Substitutions in a minibinder against a flavin reductase family protein

The target was a flavin reductase family protein from Chloroflexota.

Target sequence: MAKVQMGPGTSIYPMPTLLVGANVDGRPNFMTVAWGNIANAEPPMVTVAIRGSRHTHKGIEQNRTFSVNIPSADLVKETDYCGIASGAKVDKVKDCQFTVFYGKLDTAPMIEQCPVNIECSVLHSLELGSHTLYVGRIEEVHVSSDCLTDGRIDLDKIKPLAYLGDPSRQYHGIGKLQGKGFSIGLEIKGKK

Starting binder, 89 residues: MYKFEVEVPESYKKMADELVEFFNKNMEELGFDDDVYQDIVEVLSENFPDKKLKDLTKEEIEKAFEENRPDLKYEAKVFAKQLEKYKKK

In silico complex, binder last:
């Protein structure tokens, strides 16, 4: 099967869809981030890559805190808007009608409408060129009670979004189950 | 109706006005956030205040970003490519 060399690029598919929050000059602001993921288990850590020119970058530098908010599919318009608009020019909280709350960290604003909210303190940062890579220690995770089943996170109720970046720039829901992890792979050697 | 807007010094206004019109007509193709649009306006208005957008070459654009905002080198290439397509319309 022939391969085509595409040159260096940022082509990982899919990516998560996250809303990163930070206070900027004392006011809450959010931006959409696809370039983020879990980085460590113990202590739990997340990474987010934030372009240096974004309003949110200023807030993280000011306070050394941020939030990661997981939007549901019904927030796709608000989520995309927060990736386009600049918090330096518009009030995204007002425009999206977000209800903001705080938890353990006084400068990590969270979105009540998002089923999952994660409070982070900056542990490390690395200047990469176009982006700063923040490593955040996860200080707390909040989950909306209506997104639990028997006390457990219920992904059918959360309805998270996957992002397919350039060239497509598309938001997708989670598709059909393809197999249970740490289980379906046992079929390679048979189910003995 | 979302539109990109910018406030600039009077000396920047010729290039900035053309860029604002171009960005608002090409947002979907470019796929930038507004902070990137702002940065492009500033770089090009400072470096080419009296040129028409149609007269900027790909080489001039890329050189200006390499010298002033190398962190935006990729975006400069995307912008320049879309500008060449736009000139041919």
């Amino acid at each position: 099967m022939a391969k085509v060399q595409m040159g260096p690029g940022t082509s990982i598919y899919p990516m998560p869809t996250l809303l990163v929050g930070a206070n900027v000059d004392g006011r809450p602001n959010f931006m959409t981030v696809a370039w983020g993921n879990i980085a460590n288990a113990e202590p739990p850590m997340v990474t987010v890559a934030i372009r240096g020119s974004r309003h949110t970058h200023k807030g993280i530098e000011q306070n050394r805190t941020f939030s990661v908010n997981i939007p549901s599919a019904d927030l796709v318009k608000e989520t995309d808007y927060c990736g386009i608009a600049s918090g330096a020019k518009v009030d995204k909280v007002k425009d999206c009608q977000f209800t903001v709350f705080y938890g353990k960290l006084d400068t990590a604003p969270m979105i009540e409408q998002c089923p999952v909210n994660i409070e982070c303190s900056v542990l490390h940062s690395l200047e990469l060129g176009s982006h700063t890579l923040y490593v955040g220690r996860i200080e707390e995770v909040h989950v909306s009670s209506d997104c639990l089943t028997d006390g457990r996170i219920d992904l059918d109720k959360i309805k998270p979004l996957a992002y397919l970046g350039d060239p497509s720039r598309q938001y997708h829901g989670i598709g059909k189950l393809q197999g249970k992890g740490f289980s379906i792979g046992l079929e390679i050697k048979g189910k003995k | 109706m979302y539109k990109f807007e910018v406030e600039v010094p009077e000396s920047y206004k010729k290039m900035a006005d053309e860029l604002v019109e171009f960005f608002n007509k090409n947002m979907e193709e470019l796929g930038f956030d507004d902070d990137v649009y702002q940065d492009i306006v500033e770089v090009l208005s400072e470096n080419f205040p009296d040129k028409k957008l149609k007269d900027l070459t790909k080489e001039e654009i890329e050189k200006a970003f390499e010298e002033n905002r190398p962190d935006l080198k990729y975006e400069a290439k995307v912008f320049a490519k879309q500008l060449e397509k736009y000139k041919k319309k």

All structures and binding outcomes here were computed, not measured, and may be mistaken.

Round 1 put tyrosine in place of both Glu5 and Arg69, two binder loop residues. Glu5 had a backbone hydrogen bond to the target's Lys89, and Arg69 grazed the target's Ser53. The variant scored far below the starting design, which remained the incumbent. No reliable complex was predicted, so neither ring could be singled out.

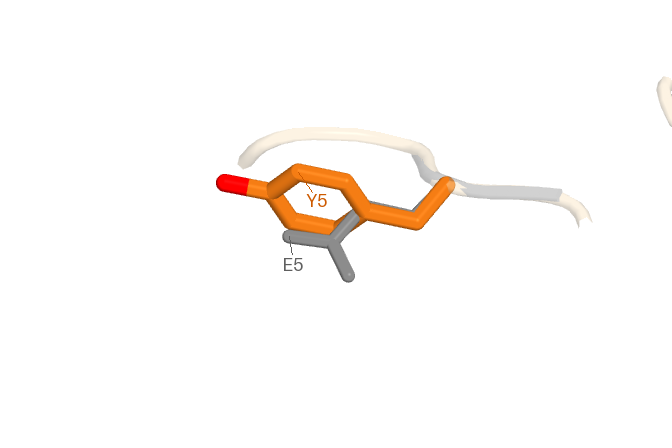
Tyrosine in place of Glu5, overlaid on the incumbent's pose, with old side chains gray, new ones orange and target residues blue, though none is near enough to appear here. In every panel, a dashed line is a polar contact in that particular model; the text goes by what most predictions agree on, which may be fewer bonds.

Round 2 tried threonine in place of Asp34 in helix 2 and leucine in place of Glu75 in helix 4. Asp34 had bonded backbone to backbone with the target's Ile84, while Glu75 formed a salt bridge with the target's Arg51. The pair came out far behind in the prediction, with no dependable placement. Leucine cannot make that bridge, and losing two acids may have hurt at a site lined with basic residues.

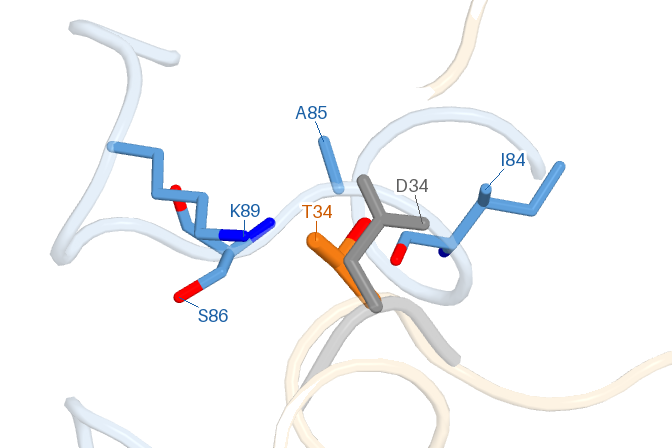
Threonine in place of Asp34, overlaid near target Ile84, Ala85, Ser86 and Lys89.

Round 3 brought serine in place of Asp35 in helix 2 and glutamate in place of loop residue Asp71. Asp35 had lain against the target's Ser53 and Arg54, with a salt bridge to Arg54 and a hydrogen bond to Ser86. Asp71 had only brushed the target's Arg51, Gly129 and Ser130. This design scored above the start and became the incumbent. Ser35 kept the packing and hydrogen-bonded to Ser53, the longer Glu71 settled against Gly129 and Ser130, and the binder's Asp34 gained contacts with target Ser86 and Lys89, including a salt bridge. A closer fit may have outweighed the lost bridge.

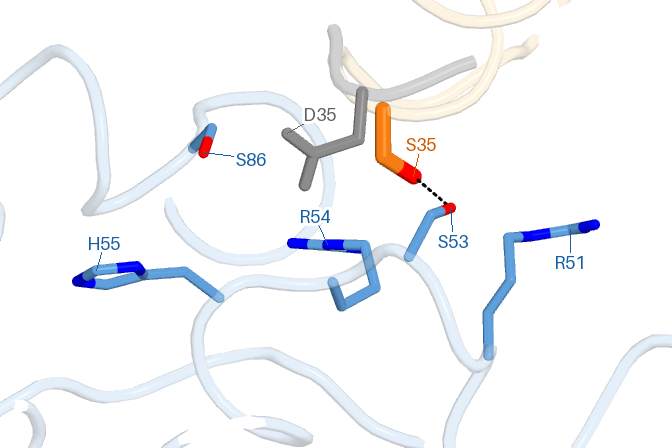
Serine in place of Asp35, with target Arg51, Ser53, Arg54 and Ser86.

Round 4 placed glutamate in place of Ser35 and histidine in place of Glu71, the residues lying against target Ser53 and Arg54, and Gly129 and Ser130, respectively. It scored below the incumbent. Glu35 bridged to Arg54 and hydrogen-bonded to the target's Ser86 and His55 backbone, but His71 touched only Ser130, and Asp34 lost its recent gains. The longer side chain at 35 may have displaced its neighbor.

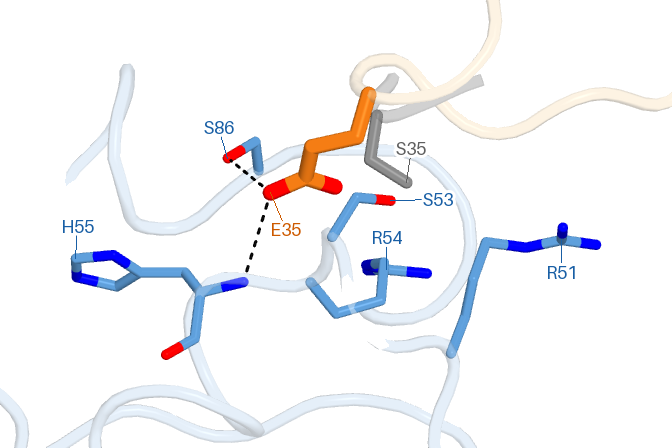
Glutamate in place of Ser35, with target Ser53, Arg54, His55 and Ser86.

In round 5, aspartate went in place of Glu29 in helix 1, whose backbone bonded to the target's Arg169, and leucine in place of Val36 in helix 2, which rested on the target's Arg51. The result came out behind in the prediction. Asp29 kept its bond, but Leu36 found no lasting contact and the binder's Ser35 slipped off target Arg54. Valine's compact shape probably fitted better.

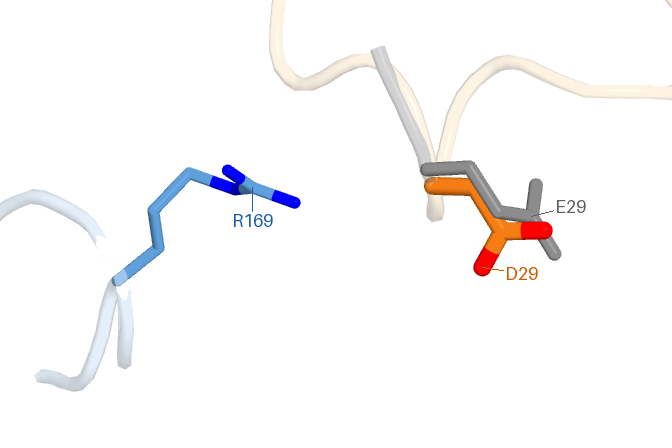
Aspartate in place of Glu29, with target Arg169.

Round 6 used isoleucine in place of Asp34, which touched target Ile84, Ala85, Ser86 and Lys89, and asparagine in place of Tyr74 in helix 4, which hydrogen-bonded to the target's Asp166. The variant fell far below the incumbent's score and could not be placed with confidence. Isoleucine cannot pair with lysine's charge, and asparagine may have been too short to reach Asp166.

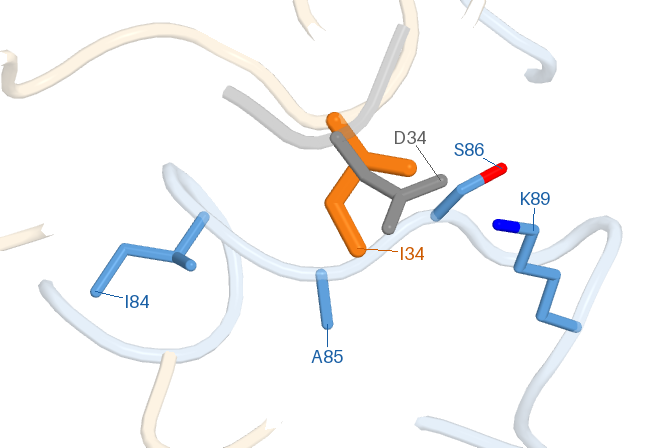
Isoleucine in place of Asp34, overlaid near target Ile84, Ala85, Ser86 and Lys89.

Round 7 combined arginine in place of Tyr2, a loop residue nestled against the target's Tyr81, Ile84 and Ala85, with glutamate in place of Gln38 in helix 2, which hydrogen-bonded to the target's Lys89. The prediction left it far behind, without a trustworthy pose. A charged side chain plausibly suited that largely nonpolar patch less well than a ring.

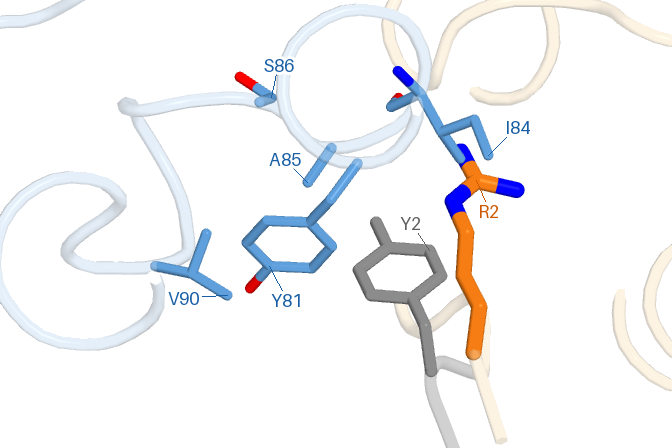
Arginine in place of Tyr2, overlaid near target Tyr81, Ile84 and Ala85.

Round 8 introduced arginine in place of Met27 in helix 1 and aspartate in place of Glu46 in helix 2, where neither original residue had steady contact with the target. It came out ahead in the prediction, and both substitutions were kept. Arg27 just grazed target Ile84, and Asp46 stayed clear. Elsewhere, the binder's Asp34 shifted its packing from target Ser86 and Lys89 to Ile84, Glu75 leaned on target Arg51, and Glu29 lost its bond to target Arg169. These small shifts did not clearly explain the gain.

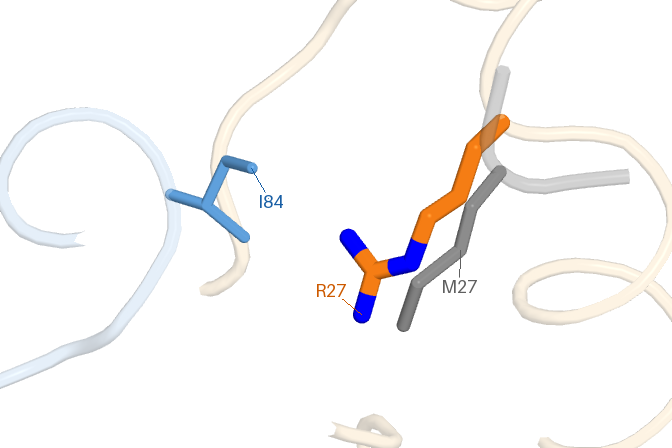
Arginine in place of Met27, with target Ile84.

Round 9 set tyrosine in place of Glu5, backbone-bonded to target Lys89, and methionine in place of Ser35, which sat against target Ser53 and Arg54. The design scored below the incumbent. Tyr5 added packing and another hydrogen bond at Lys89, Met35 reached target Ser86, and Tyr74 bonded to target Asp166. However, the binder's Asp39 lost a hydrogen bond to Ser53, and Glu75 its packing on target Arg51. Bulk at 35 may again have disturbed nearby contacts.

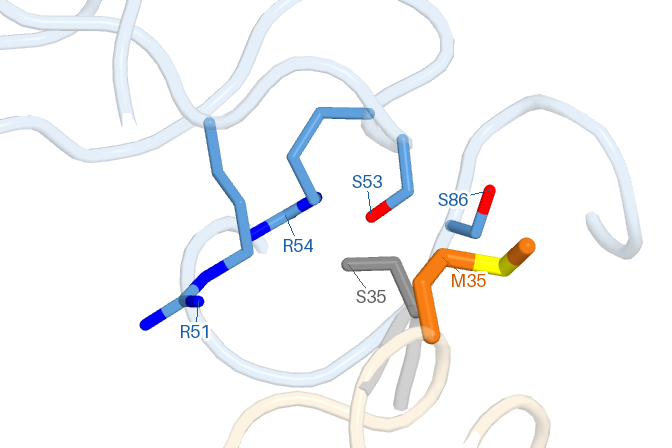
Methionine in place of Ser35, with target Arg51, Ser53, Arg54 and Ser86.

Round 10 tested threonine in place of Glu71, which lay on target Gly129 and Ser130, and glutamine in place of Glu75, the partner of target Arg51. It came out far behind, and the predicted placement was unreliable. Glutamine keeps glutamate's length without its charge, so the salt bridge may have mattered, although the substitution at 71 could also have been responsible.

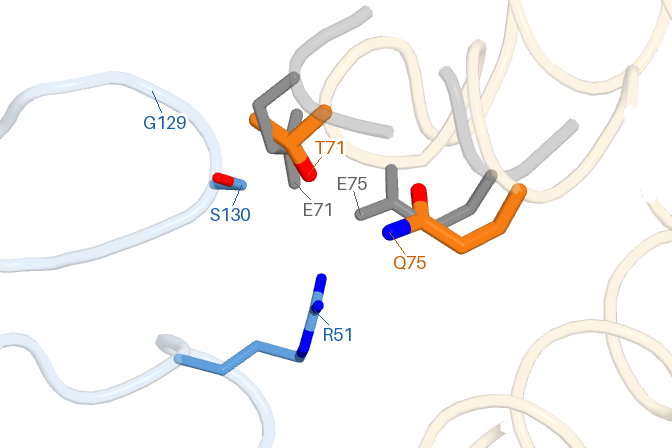
Threonine and glutamine in place of Glu71 and Glu75, with target Arg51, Gly129 and Ser130.

Round 11 made three substitutions: alanine in place of Val6, arginine in place of Gly31 and asparagine in place of Asp34. The first two positions, both in loops, had skimmed target Lys89 and Arg169 respectively, while Asp34 held target Ile84. The variant scored far below the incumbent, and no convincing complex emerged. Arg31 may have repelled Arg169, and another replacement of Asp34 hinted that its charge counted.

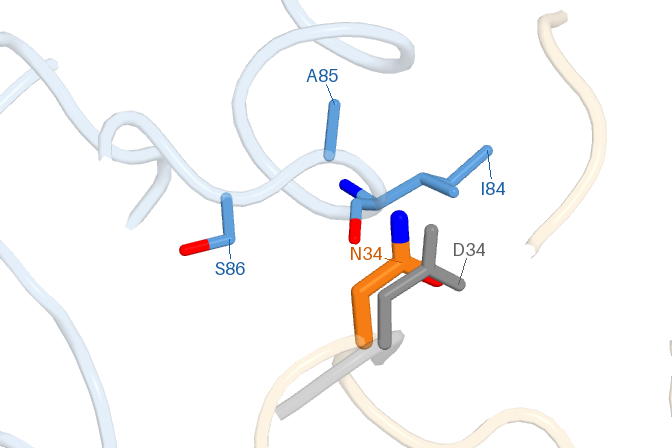
Asparagine in place of Asp34, overlaid near target Ile84, Ala85 and Ser86.

Round 12 paired arginine in place of Tyr2, on the target's Tyr81, Ile84 and Ala85 patch, with aspartate in place of Ser35, beside target Ser53 and Arg54. This finished far behind in the prediction. Arg2 lost Ile84, Asp35 traded Ser53 for its original bonds to Arg54 and target Ser86, and Glu75 stopped packing on target Arg51. Both designs carrying Arg2 had fared badly, suggesting that the ring was missed.

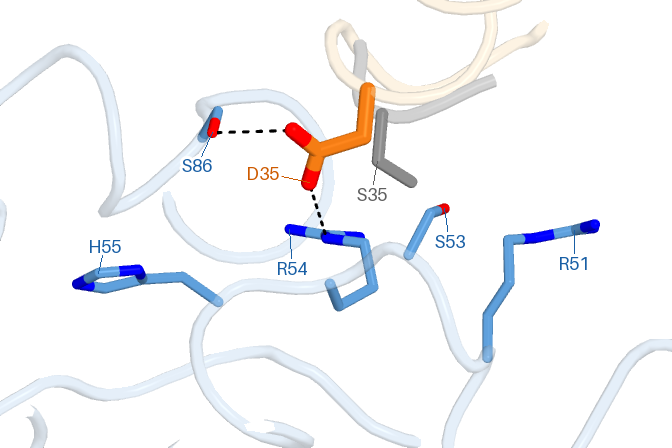
Aspartate in place of Ser35, with target Ser53, Arg54 and Ser86.

Round 13 had aspartate in place of Glu5, still backbone-bonded to target Lys89, and tyrosine in place of Arg69, which now hydrogen-bonded to target Ser53. It scored far below the incumbent and yielded no credible pose. Tyr69, shared with round 1, was the likelier cause, since Tyr5 had allowed a pose in round 9.

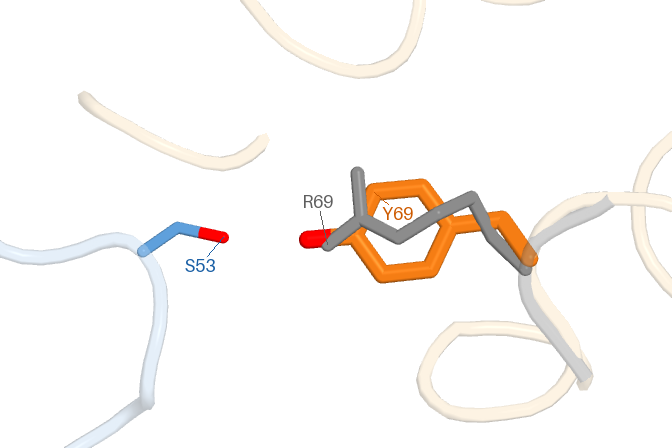
Tyrosine in place of Arg69, overlaid near target Ser53.

Round 14 put glutamine in place of Tyr12 and aspartate in place of both Glu28 and Gln38. In helix 1, Tyr12 had no regular target contact and Glu28 was backbone-bonded to target Arg169, while Gln38 hydrogen-bonded to target Lys89. The trio came out ahead in the prediction and became the incumbent. Gln12 stayed off the target, Asp28 kept its bond, and Asp38 formed a salt bridge with Lys89. That charge pair may have helped, even as Glu71 and Glu75 lost packing on target Ser130 and Arg51, but no substitution was tested alone.

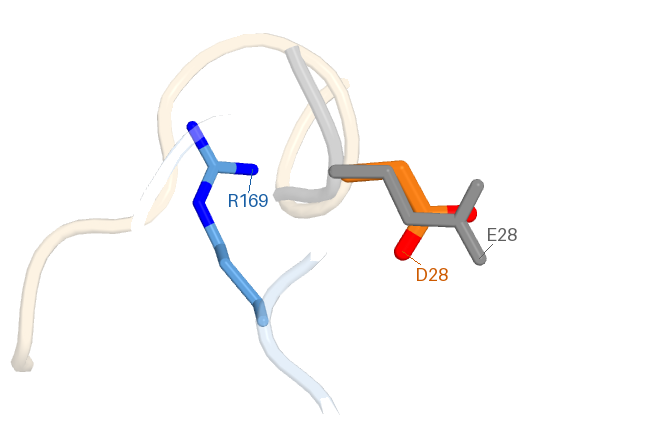
Aspartate in place of Glu28, with target Arg169.

Round 15 tried serine in place of Gly31, at the fringe of target Arg169, and tyrosine in place of loop residue Asp33, which bridged target Arg51 and Arg54 and touched Ile84. The design scored far below the incumbent, with its placement uncertain. Removing an acid shared by two arginines was a plausible cause.

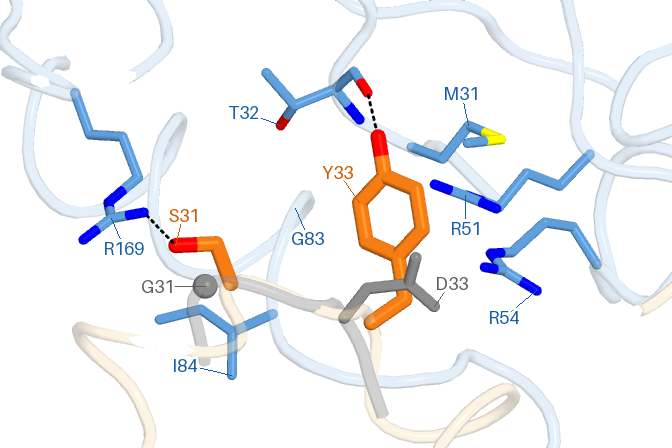
Serine and tyrosine in place of Gly31 and Asp33, with target Arg51, Arg54, Ile84 and Arg169.

Round 16 used aspartate in place of Leu30 in helix 1 and phenylalanine in place of Gly31, both only lightly touching target Arg169. It came out behind in the prediction. Asp30 gained a backbone bond to Arg169, and Phe31 lay against Arg169 and target Asp166, so the contacts did not explain the drop. The loop may have needed glycine's flexibility.

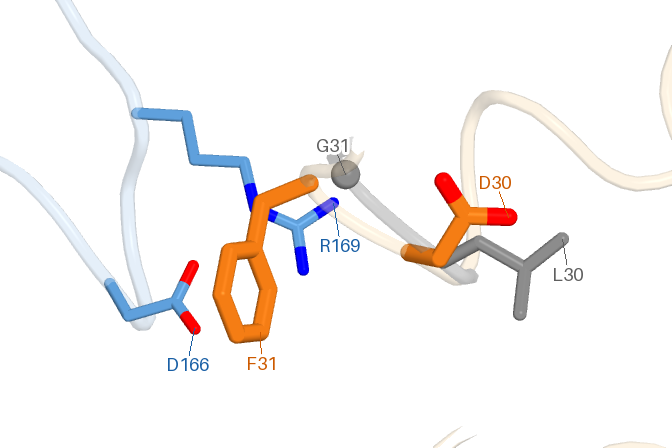
Aspartate and phenylalanine in place of Leu30 and Gly31, with target Asp166 and Arg169.

The best design overall came from round 14 and carried Gln12, Arg27, Asp28, Ser35, Asp38, Asp46 and Glu71. It scored far above the start, with a confidently predicted interface.

Final binder: MYKFEVEVPESQKKMADELVEFFNKNRDELGFDDSVYDDIVEVLSDNFPDKKLKDLTKEEIEKAFEENRPELKYEAKVFAKQLEKYKKK

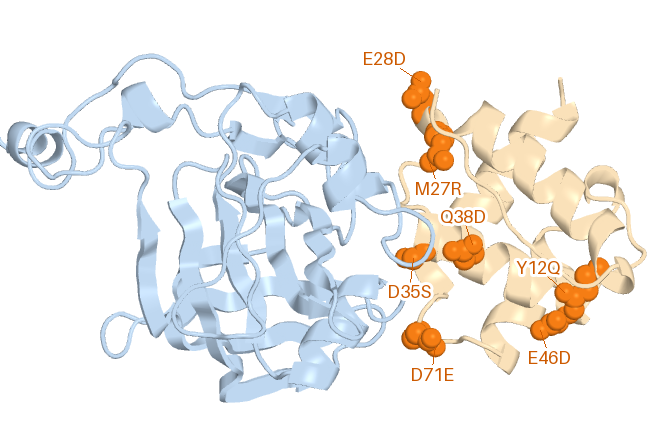
The final complex, with the target pale blue, the binder pale orange and side chains that differ from the start as orange spheres.

The predictions favored acidic binder residues facing the target's basic ones: Asp33 at Arg51 and Arg54, Glu75 at Arg51, and Asp38 at Lys89. They also favored an aromatic Tyr2 on the target's Tyr81, Ile84 and Ala85, Asp34 against Ile84, a small Ser35 beside Ser53 and Arg54, and a compact Val36 on Arg51. Binder Asp39 bonded to target Ser53 and Glu71 reached Gly129, while the backbones of residues 5 and 28 held target Lys89 and Arg169.

Although substitutions were always tested in groups, the predictions argued against removing the acids at binder positions 33, 34 and 75, enlarging 35 or 36, replacing Gly31, and using arginine at 2 or tyrosine at 69. Extra contacts alone did not reliably improve predicted binding.